# Reading a nanobody interface with RimI, one substitution at a time

An aspartate on one helix of the target stood out at this site, because a stretch of the nanobody's CDR2 backbone converged on it with hydrogen bonds. The target was the ribosomal protein S18 acetylase RimI from Allokutzneria. Binding was never measured: every structure and outcome here was computed by a predictive model.

Target sequence: MSEDLRIRAADLADLDDLSEIHTRARASYYRGHVDERVLVDPDQAARRRDVIEGFLYSPDQALLCAELDGRLVGFTAAGPSHDPDADPARVGELYSLYVAPPSWRRGVGGELLRAAVSRLRVSFGYLTLWVWERNARARSFFAARGWWLDEMARRADCPSFVRYQRHL

Starting nanobody: QLQLVESGGGLVQAGGSMRLSCAASGSISNKLMGWHRQAPGKQRELVAAIGFRYIGYDDSVKGRFTISRDNTKNTVYLQMNSLKVEDTAVYYCARYRFDSGWGYAYWGQGTQVTVSS

Predicted structure:
Amino acid sequence: MSEDLRIRAADLADLDDLSEIHTRARASYYRGHVDERVLVDPDQAARRRDVIEGFLYSPDQALLCAELDGRLVGFTAAGPSHDPDADPARVGELYSLYVAPPSWRRGVGGELLRAAVSRLRVSFGYLTLWVWERNARARSFFAARGWWLDEMARRADCPSFVRYQRHL
Amino acid sequence: QLQLVESGGGLVQAGGSMRLSCAASGSISNKLMGWHRQAPGKQRELVAAIGFRYIGYDDSVKGRFTISRDNTKNTVYLQMNSLKVEDTAVYYCARYRFDSGWGYAYWGQGTQVTVSS
């Protein structure tokens, strides 16, 4: 069934739906790899919701929603790089890109990424993102769209994550 | 280039008080910030966090520790009262990323707190 996909800026009315999408996407990604209590910890959920709400009031950052048939099915967050080796005035970062599992393989991820890059290119000429090194699907997705591995980068707090980069 | 610099640690007798500070090189307004600690041989654990509206504490420190912040100075504080020997640890300031996965935070270098009996 063909459905209309729309990408738009998030607002406060989306907070509950965004929090639910983030929780479901995170649980789907990490199930079987971490302690189940970490995945469903209500304190972690409350902190994630608070981060999303604070993001909505941060004018230097973008939070974009994907709507399919009037329902939120995904989101992306982007802004200045938070990496210690980057100048946040010159380097942009894709902080997150999530699509709810029922809407996988509908082009939602690609459209969210396109919209995030469009917002970031207004301010930045160089972009980065981090992905779990064993997430072959995500790595292939970004590589197909002009991102490439930064082999020199590592994160002390997440040593199993790798950084991808893109010049604009 | 976000940097977090902790200060205020040191040696203190049990029952005493100490205030830790975490100075950020950039704005912390509307951001989730936290204090974690790591005792020798243990994993790093959350002590307290403060966000846009969120304030939360580990059960072991409720009523004794208070997290606060001054957004104009880009500084987060941890006031520690009624200190116990088991509070001995390196205390780390954290700024959480939007998508806080496994260890998805920016960390300071840490400040040692030693509580002696």

Residues are numbered sequentially along each chain, without an antibody numbering scheme. The aspartate was RimI Asp50. Nearby, the binder's CDR3 placed Phe98 in a largely hydrophobic pocket and Arg97 against the target's Asp83 and Glu93. Each step was compared with the working design, meaning the best variant up to that point.

## Step 1: Phe98Leu

Replacing Phe98 in CDR3 with leucine left predicted binding about the same. Leucine kept the packing against RimI Val51, Ile52, Phe55 and Ser96, gave up Leu63, Phe75 and Ala77, and added a backbone hydrogen bond to the target's His22. Gains and losses may have balanced, and the working design kept phenylalanine.

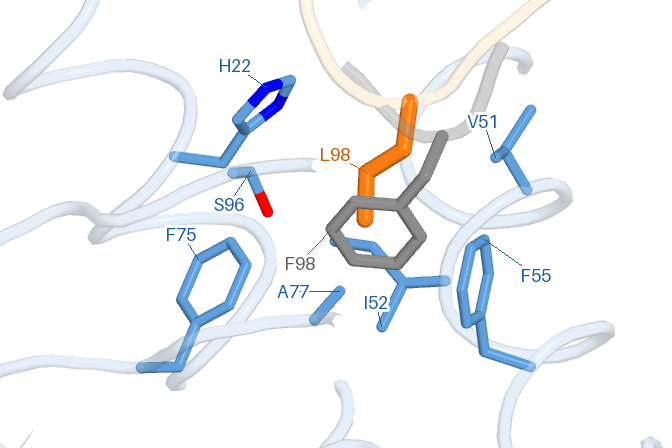
Phe98Leu, with the old side chain in gray, the new one in orange, and target residues including His22, Val51 and Phe55 in blue. The close-ups each come from a single predicted structure, whose polar contacts are dashed; the text counts only contacts that most of the models share.

## Step 2: Tyr104Asp

Predicted affinity rose when Tyr104 in CDR3 became aspartate. The tyrosine had rested against RimI Cys158 and Phe161, whereas the aspartate formed a salt bridge with the target's Arg155. That arginine also lay near the binder's Arg97, so a negative charge may have eased their repulsion. Although binder Tyr106 lost a hydrogen bond to the backbone of RimI His82, Asp104 entered the working design.

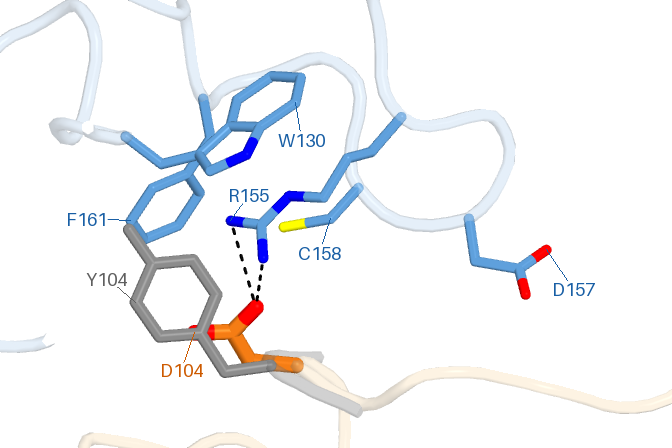
Tyr104Asp beside RimI Arg155, Cys158 and Phe161.

## Step 3: Arg97Trp

With tryptophan in place of Arg97 in CDR3, the nanobody was predicted to bind far more weakly. The indole packed against RimI Trp130 and Arg155, but the salt bridges to Asp83 and Glu93 were gone. Pairing with these target acids apparently mattered more than avoiding the like charge of Arg155. Arginine stayed.

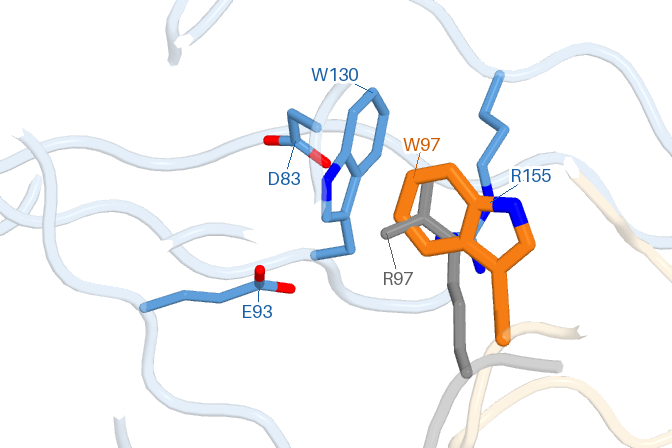
Arg97Trp among RimI Asp83, Glu93, Trp130 and Arg155.

## Step 4: Gly103His

Histidine at CDR3 position 103 made little difference to predicted affinity. Glycine had only grazed RimI Asp157 and Cys158, and histidine merely brushed Asp157. Binder Asp99 lost its backbone hydrogen bond to the target's Arg26 at no evident cost. The substitution was not kept.

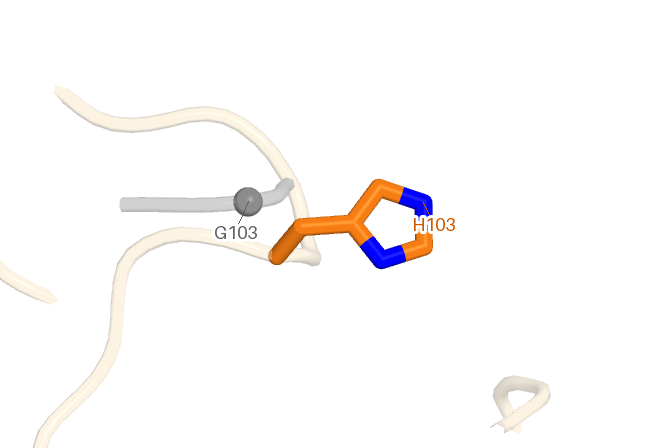
Gly103His, with no target residue near enough to be drawn.

## Step 5: Gly101Thr

Changing Gly101, also in CDR3, to threonine was predicted to leave the complex about as stable as before. A glancing contact with RimI Arg26 extended to Tyr30 and Gln44, but none of these became firm packing, which probably explained the lack of benefit. Glycine remained.

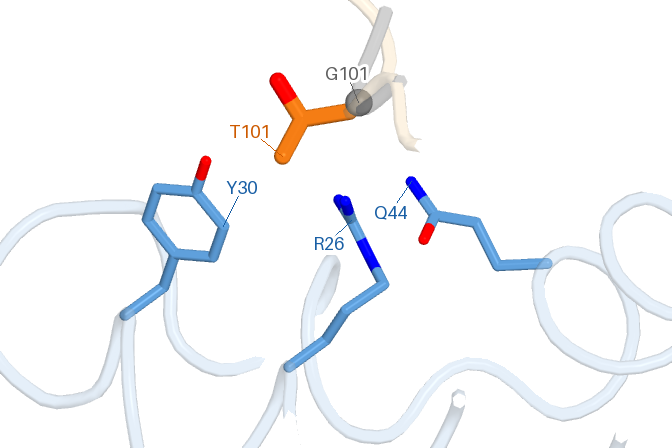
Gly101Thr near RimI Arg26, Tyr30 and Gln44.

## Step 6: Asn30Ala

Predicted binding held steady when Asn30 in CDR1 was shortened to alanine. Alanine still lay against RimI Gly54 but could not hydrogen bond to the backbone of the target's Tyr57. Either that bond contributed little, or a new one from the backbone of binder Ser100 to RimI Arg47 compensated. Asn30 was retained.

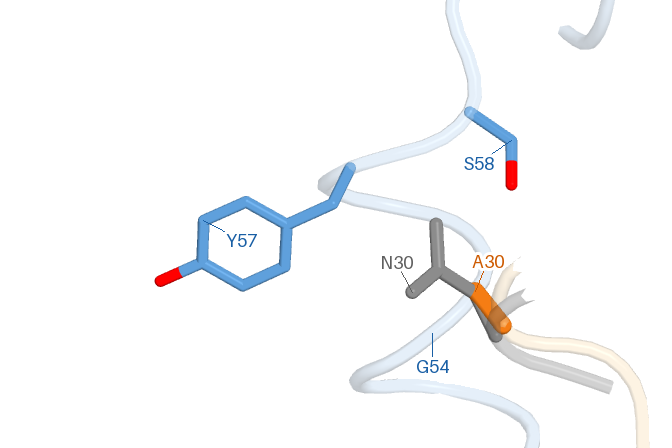
Asn30Ala next to RimI Gly54, Tyr57 and Ser58.

## Step 7: Phe98Val

Valine at CDR3 position 98 was predicted to destabilize the complex. It reached only RimI Val51 and Phe55, losing the ring's contacts with Ile52, Phe75, Ala77, Tyr95 and Ser96. CDR1 also lost hydrogen bonds to the target. Since leucine had been tolerated, the pocket seemed to need reach more than aromaticity, and valine was probably too short. It was set aside.

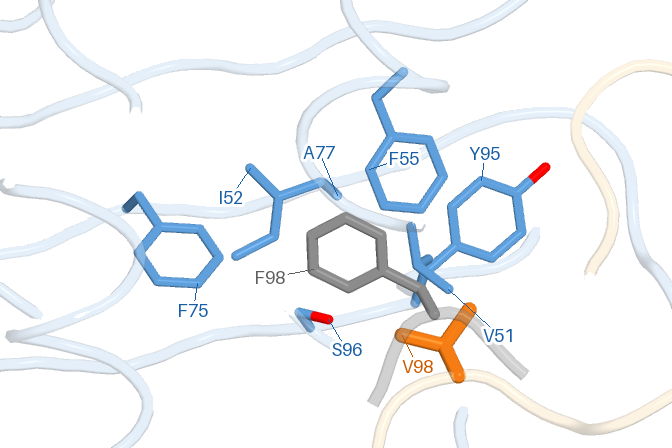
Phe98Val with RimI residues including Val51, Ile52, Phe55 and Phe75.

## Step 8: Ser100Gly

Removing the side chain of Ser100 in CDR3 had no appreciable effect on predicted binding. Serine had made only faint contact with RimI Arg26 and Arg48, and glycine had no consistent partner, so there was apparently little to lose. The working design was unchanged.

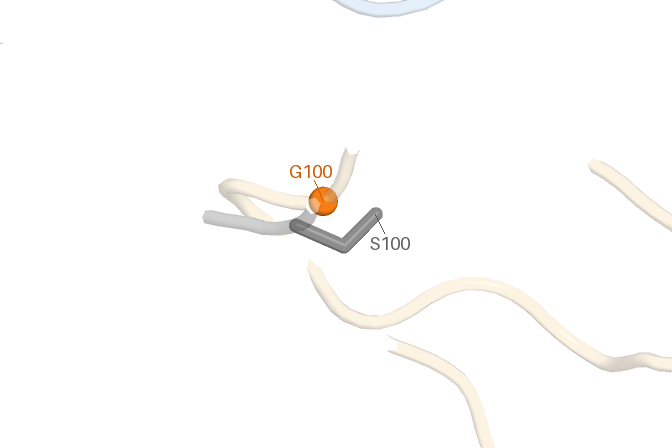
Ser100Gly, with no RimI residue close enough to appear.

## Step 9: Lys31Ala

The variant with alanine for Lys31 in CDR1 was predicted to bind about as tightly as the working design. Lysine's hydrogen bonds to RimI Ser58 and Gln61 disappeared, while binder Asn30 switched its hydrogen bond to Ser58. Surface hydrogen bonds compete with water and often add little, and here a neighbor may also have filled in. Lysine stayed.

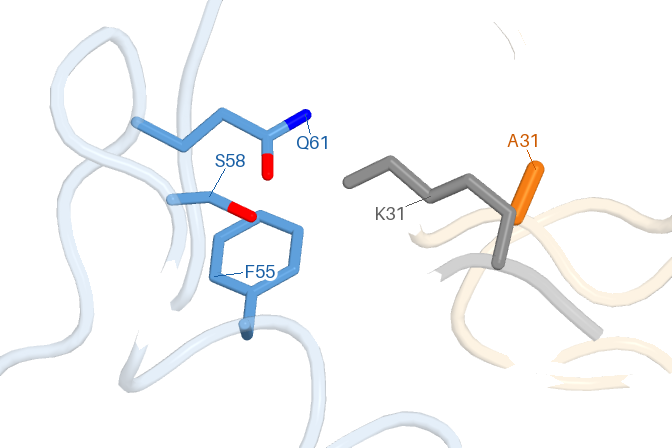
Lys31Ala alongside RimI Phe55, Ser58 and Gln61.

## Step 10: Arg53Leu

Predicted affinity fell sharply when Arg53 in CDR2 became leucine. Arginine had packed against RimI Glu53 and formed a salt bridge with it, while its backbone bonded to the target's Asp50. The variant could not be placed reliably on RimI, so its contacts were unknown, though losing the charge pair was a plausible cause. The substitution was dropped.

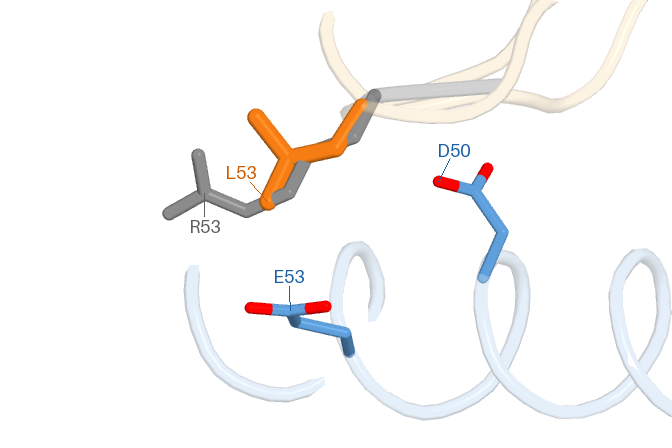
Arg53Leu with RimI Asp50 and Glu53.

## Step 11: Phe52Ile

Isoleucine in place of Phe52 in CDR2 was predicted to stabilize the complex. It preserved the backbone hydrogen bond to RimI Asp50 and the packing on Glu53 and Tyr57, but no longer met Gly54. Elsewhere, binder Asn30, Tyr54 and Phe98 gained packing against the target's Tyr57, Asp43 and Leu63, respectively, although some hydrogen bonds were lost. The smaller side chain may have let the loops settle more snugly. Ile52 joined Asp104 in the working design.

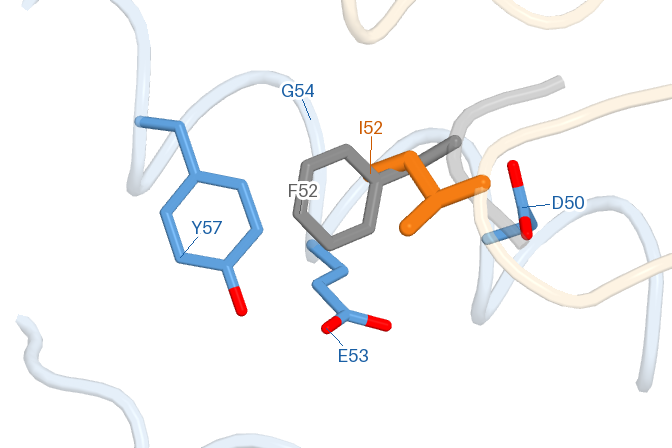
Phe52Ile beside RimI Asp50, Glu53, Gly54 and Tyr57.

## Step 12: Ile52Tyr

Predicted binding was weaker with tyrosine at the same position. Contact with RimI Gly54 returned, and the packing just gained by binder Asn30, Tyr54 and Phe98 vanished. This reversal supported the idea that an aromatic ring here, though making more contact itself, compromised the fit of other residues. Isoleucine was kept.

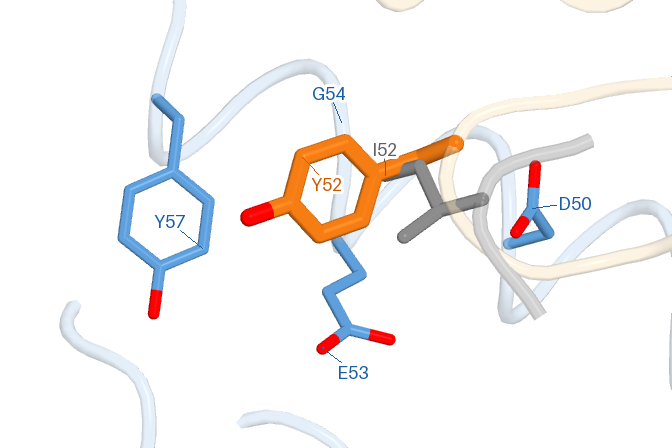
Ile52Tyr with RimI Asp50, Glu53, Gly54 and Tyr57.

## Step 13: Trp102Ser

Exchanging Trp102 in CDR3 for serine left predicted affinity essentially level. Tryptophan had leaned on RimI Tyr30 and Val34, whereas serine scarcely reached the target's Gln44. Despite its size, the indole seemed to contribute little net binding in the model. With no gain from the change, Trp102 remained.

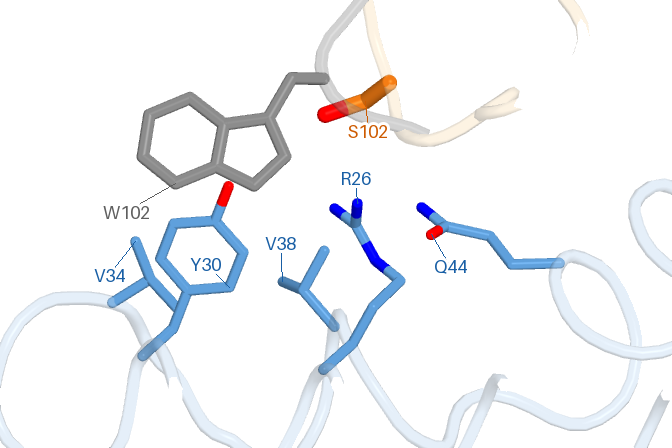
Trp102Ser near RimI residues including Tyr30, Val34 and Gln44.

## Step 14: Phe98Leu

Leucine was tried again at CDR3 position 98, and this time the nanobody was predicted to bind more tightly. It packed against RimI His22, Val51, Ile52, Phe55 and Phe75, giving up the ring's contacts with Leu63, Ala77, Tyr95 and Ser96. In step 1, leucine had not packed against His22 or Phe75.

The binder had since acquired Asp104 and Ile52, which may have changed how the loop sat in the pocket, though their roles were not separated. The value of a substitution could thus depend on its background. Leu98 was carried forward.

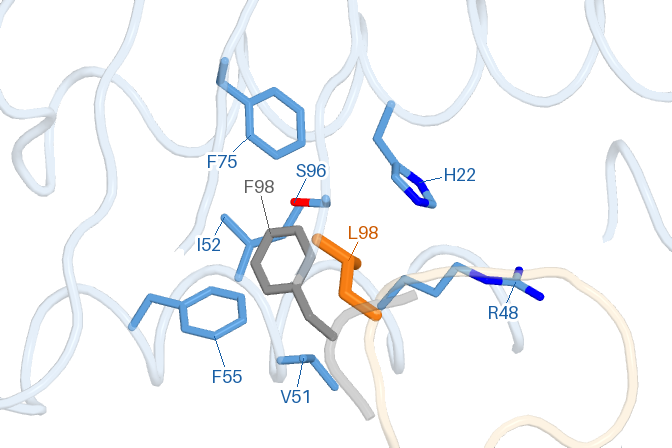
Phe98Leu among RimI residues including His22, Val51, Ile52, Phe55 and Phe75.

## Step 15: Arg97Tyr

Tyrosine at CDR3 position 97 lowered predicted affinity. Its ring lay against RimI His82, but the salt bridges to Asp83 and Glu93 were lost, and a new one between binder Asp99 and the target's Arg26 did not make up the difference. Both aromatic replacements pointed to a need for positive charge here, and Arg97 stayed.

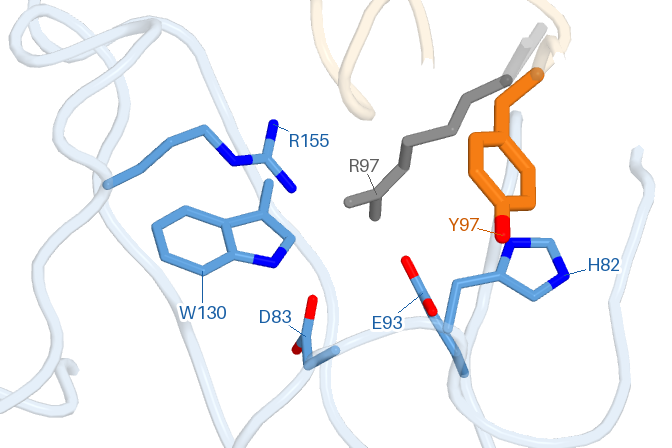
Arg97Tyr with RimI His82, Asp83, Glu93 and Arg155.

## Step 16: Gly51Leu

Putting leucine at Gly51 in CDR2 was predicted to destabilize the complex severely. Glycine had hardly touched RimI Asp50, and the variant gave no trustworthy binding arrangement to inspect. Position 51 directly preceded the backbone segment holding that aspartate, so a bulky side chain may have crowded or reshaped the loop. Glycine was retained.

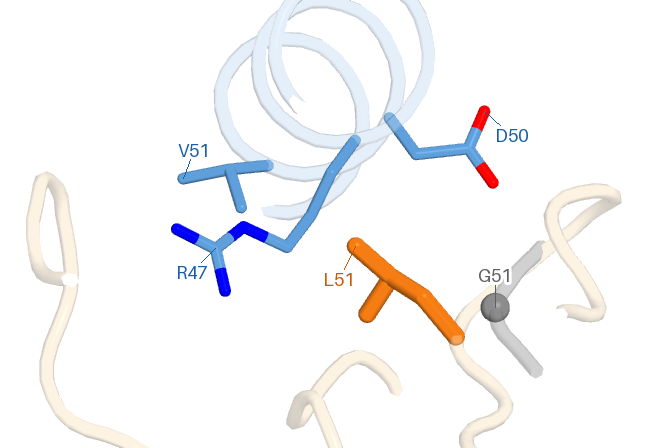
Gly51Leu near RimI Arg47, Asp50 and Val51.

## Step 17: Gly101Arg

The nanobody was predicted to bind more weakly with arginine at CDR3 position 101. Glycine had skimmed RimI Arg26 and Tyr30, while arginine packed against Val34. These contacts did not explain the decline. Because threonine had been tolerated, arginine's length or its charge near the target's arginines may have been responsible. It was not adopted.

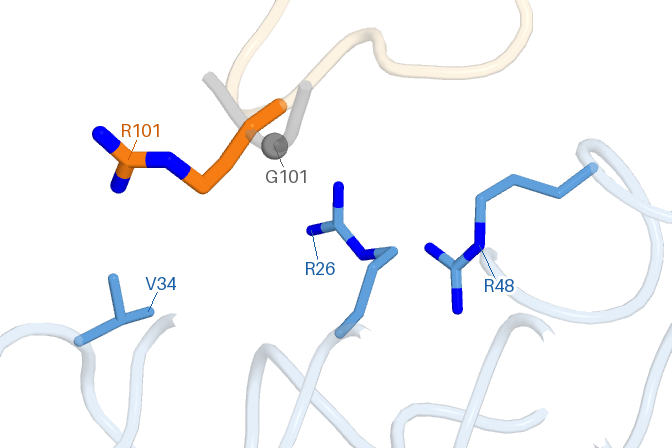
Gly101Arg beside RimI Arg26, Val34 and Arg48.

## Step 18: Ala49Asp

Predicted binding was much weaker after Ala49, at the start of CDR2, became aspartate. Alanine had made marginal contact with RimI Arg47, and aspartate formed a salt bridge with it. However, binder Tyr54 lost its hydrogen bond and packing with the target's Asp43, along with its backbone bond to Asp50. The new charge pair seemingly came at the expense of the loop's fit, and alanine stayed.

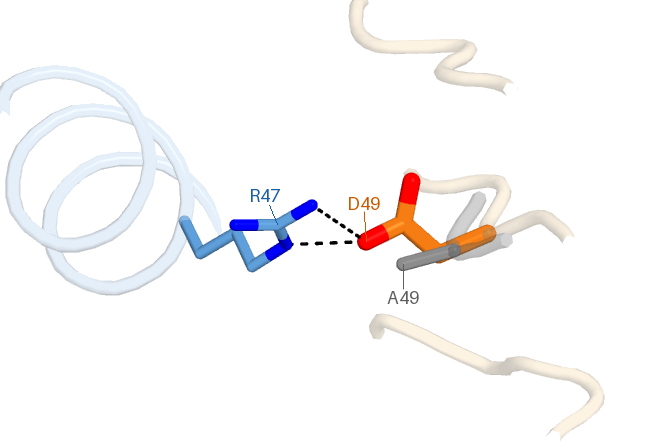
Ala49Asp next to RimI Arg47.

## The resulting design

The best design of the series: QLQLVESGGGLVQAGGSMRLSCAASGSISNKLMGWHRQAPGKQRELVAAIGIRYIGYDDSVKGRFTISRDNTKNTVYLQMNSLKVEDTAVYYCARYRLDSGWGDAYWGQGTQVTVSS

It carried Phe52Ile, Phe98Leu and Tyr104Asp. Its predicted binding was far stronger than that of the starting nanobody, and its interface was modelled with confidence.

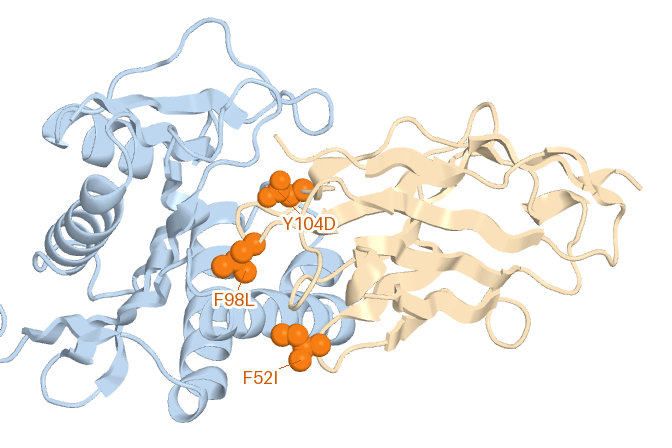
The whole final complex, with RimI in pale blue, the nanobody in pale orange, and the side chains changed by Phe52Ile, Phe98Leu and Tyr104Asp as orange spheres.

## What RimI wanted from a binder

Along the helix bearing RimI Asp50, the predictions favored a CDR2 that kept its backbone hydrogen bonds to that residue. This meant small residues at binder positions 49 and 51, isoleucine over an aromatic ring at 52, and Arg53 paired with the target's Glu53. Binder Tyr54 also packed extensively there, although it was never varied.

In CDR3, they favored complementary charges: Arg97 facing RimI Asp83 and Glu93, and Asp104 facing RimI Arg155. Binder position 98 needed a hydrophobic side chain with enough reach for the pocket, and leucine did best once Ile52 and Asp104 were present.

Binder positions 30, 31, 100, 102 and 103 tolerated the single substitutions tried, and 101 accepted threonine but not arginine. The predictions argued against replacing Arg53 or Arg97 with uncharged side chains, shrinking position 98 to valine, adding bulk at 51, or placing an acid at 49, even one that formed a salt bridge.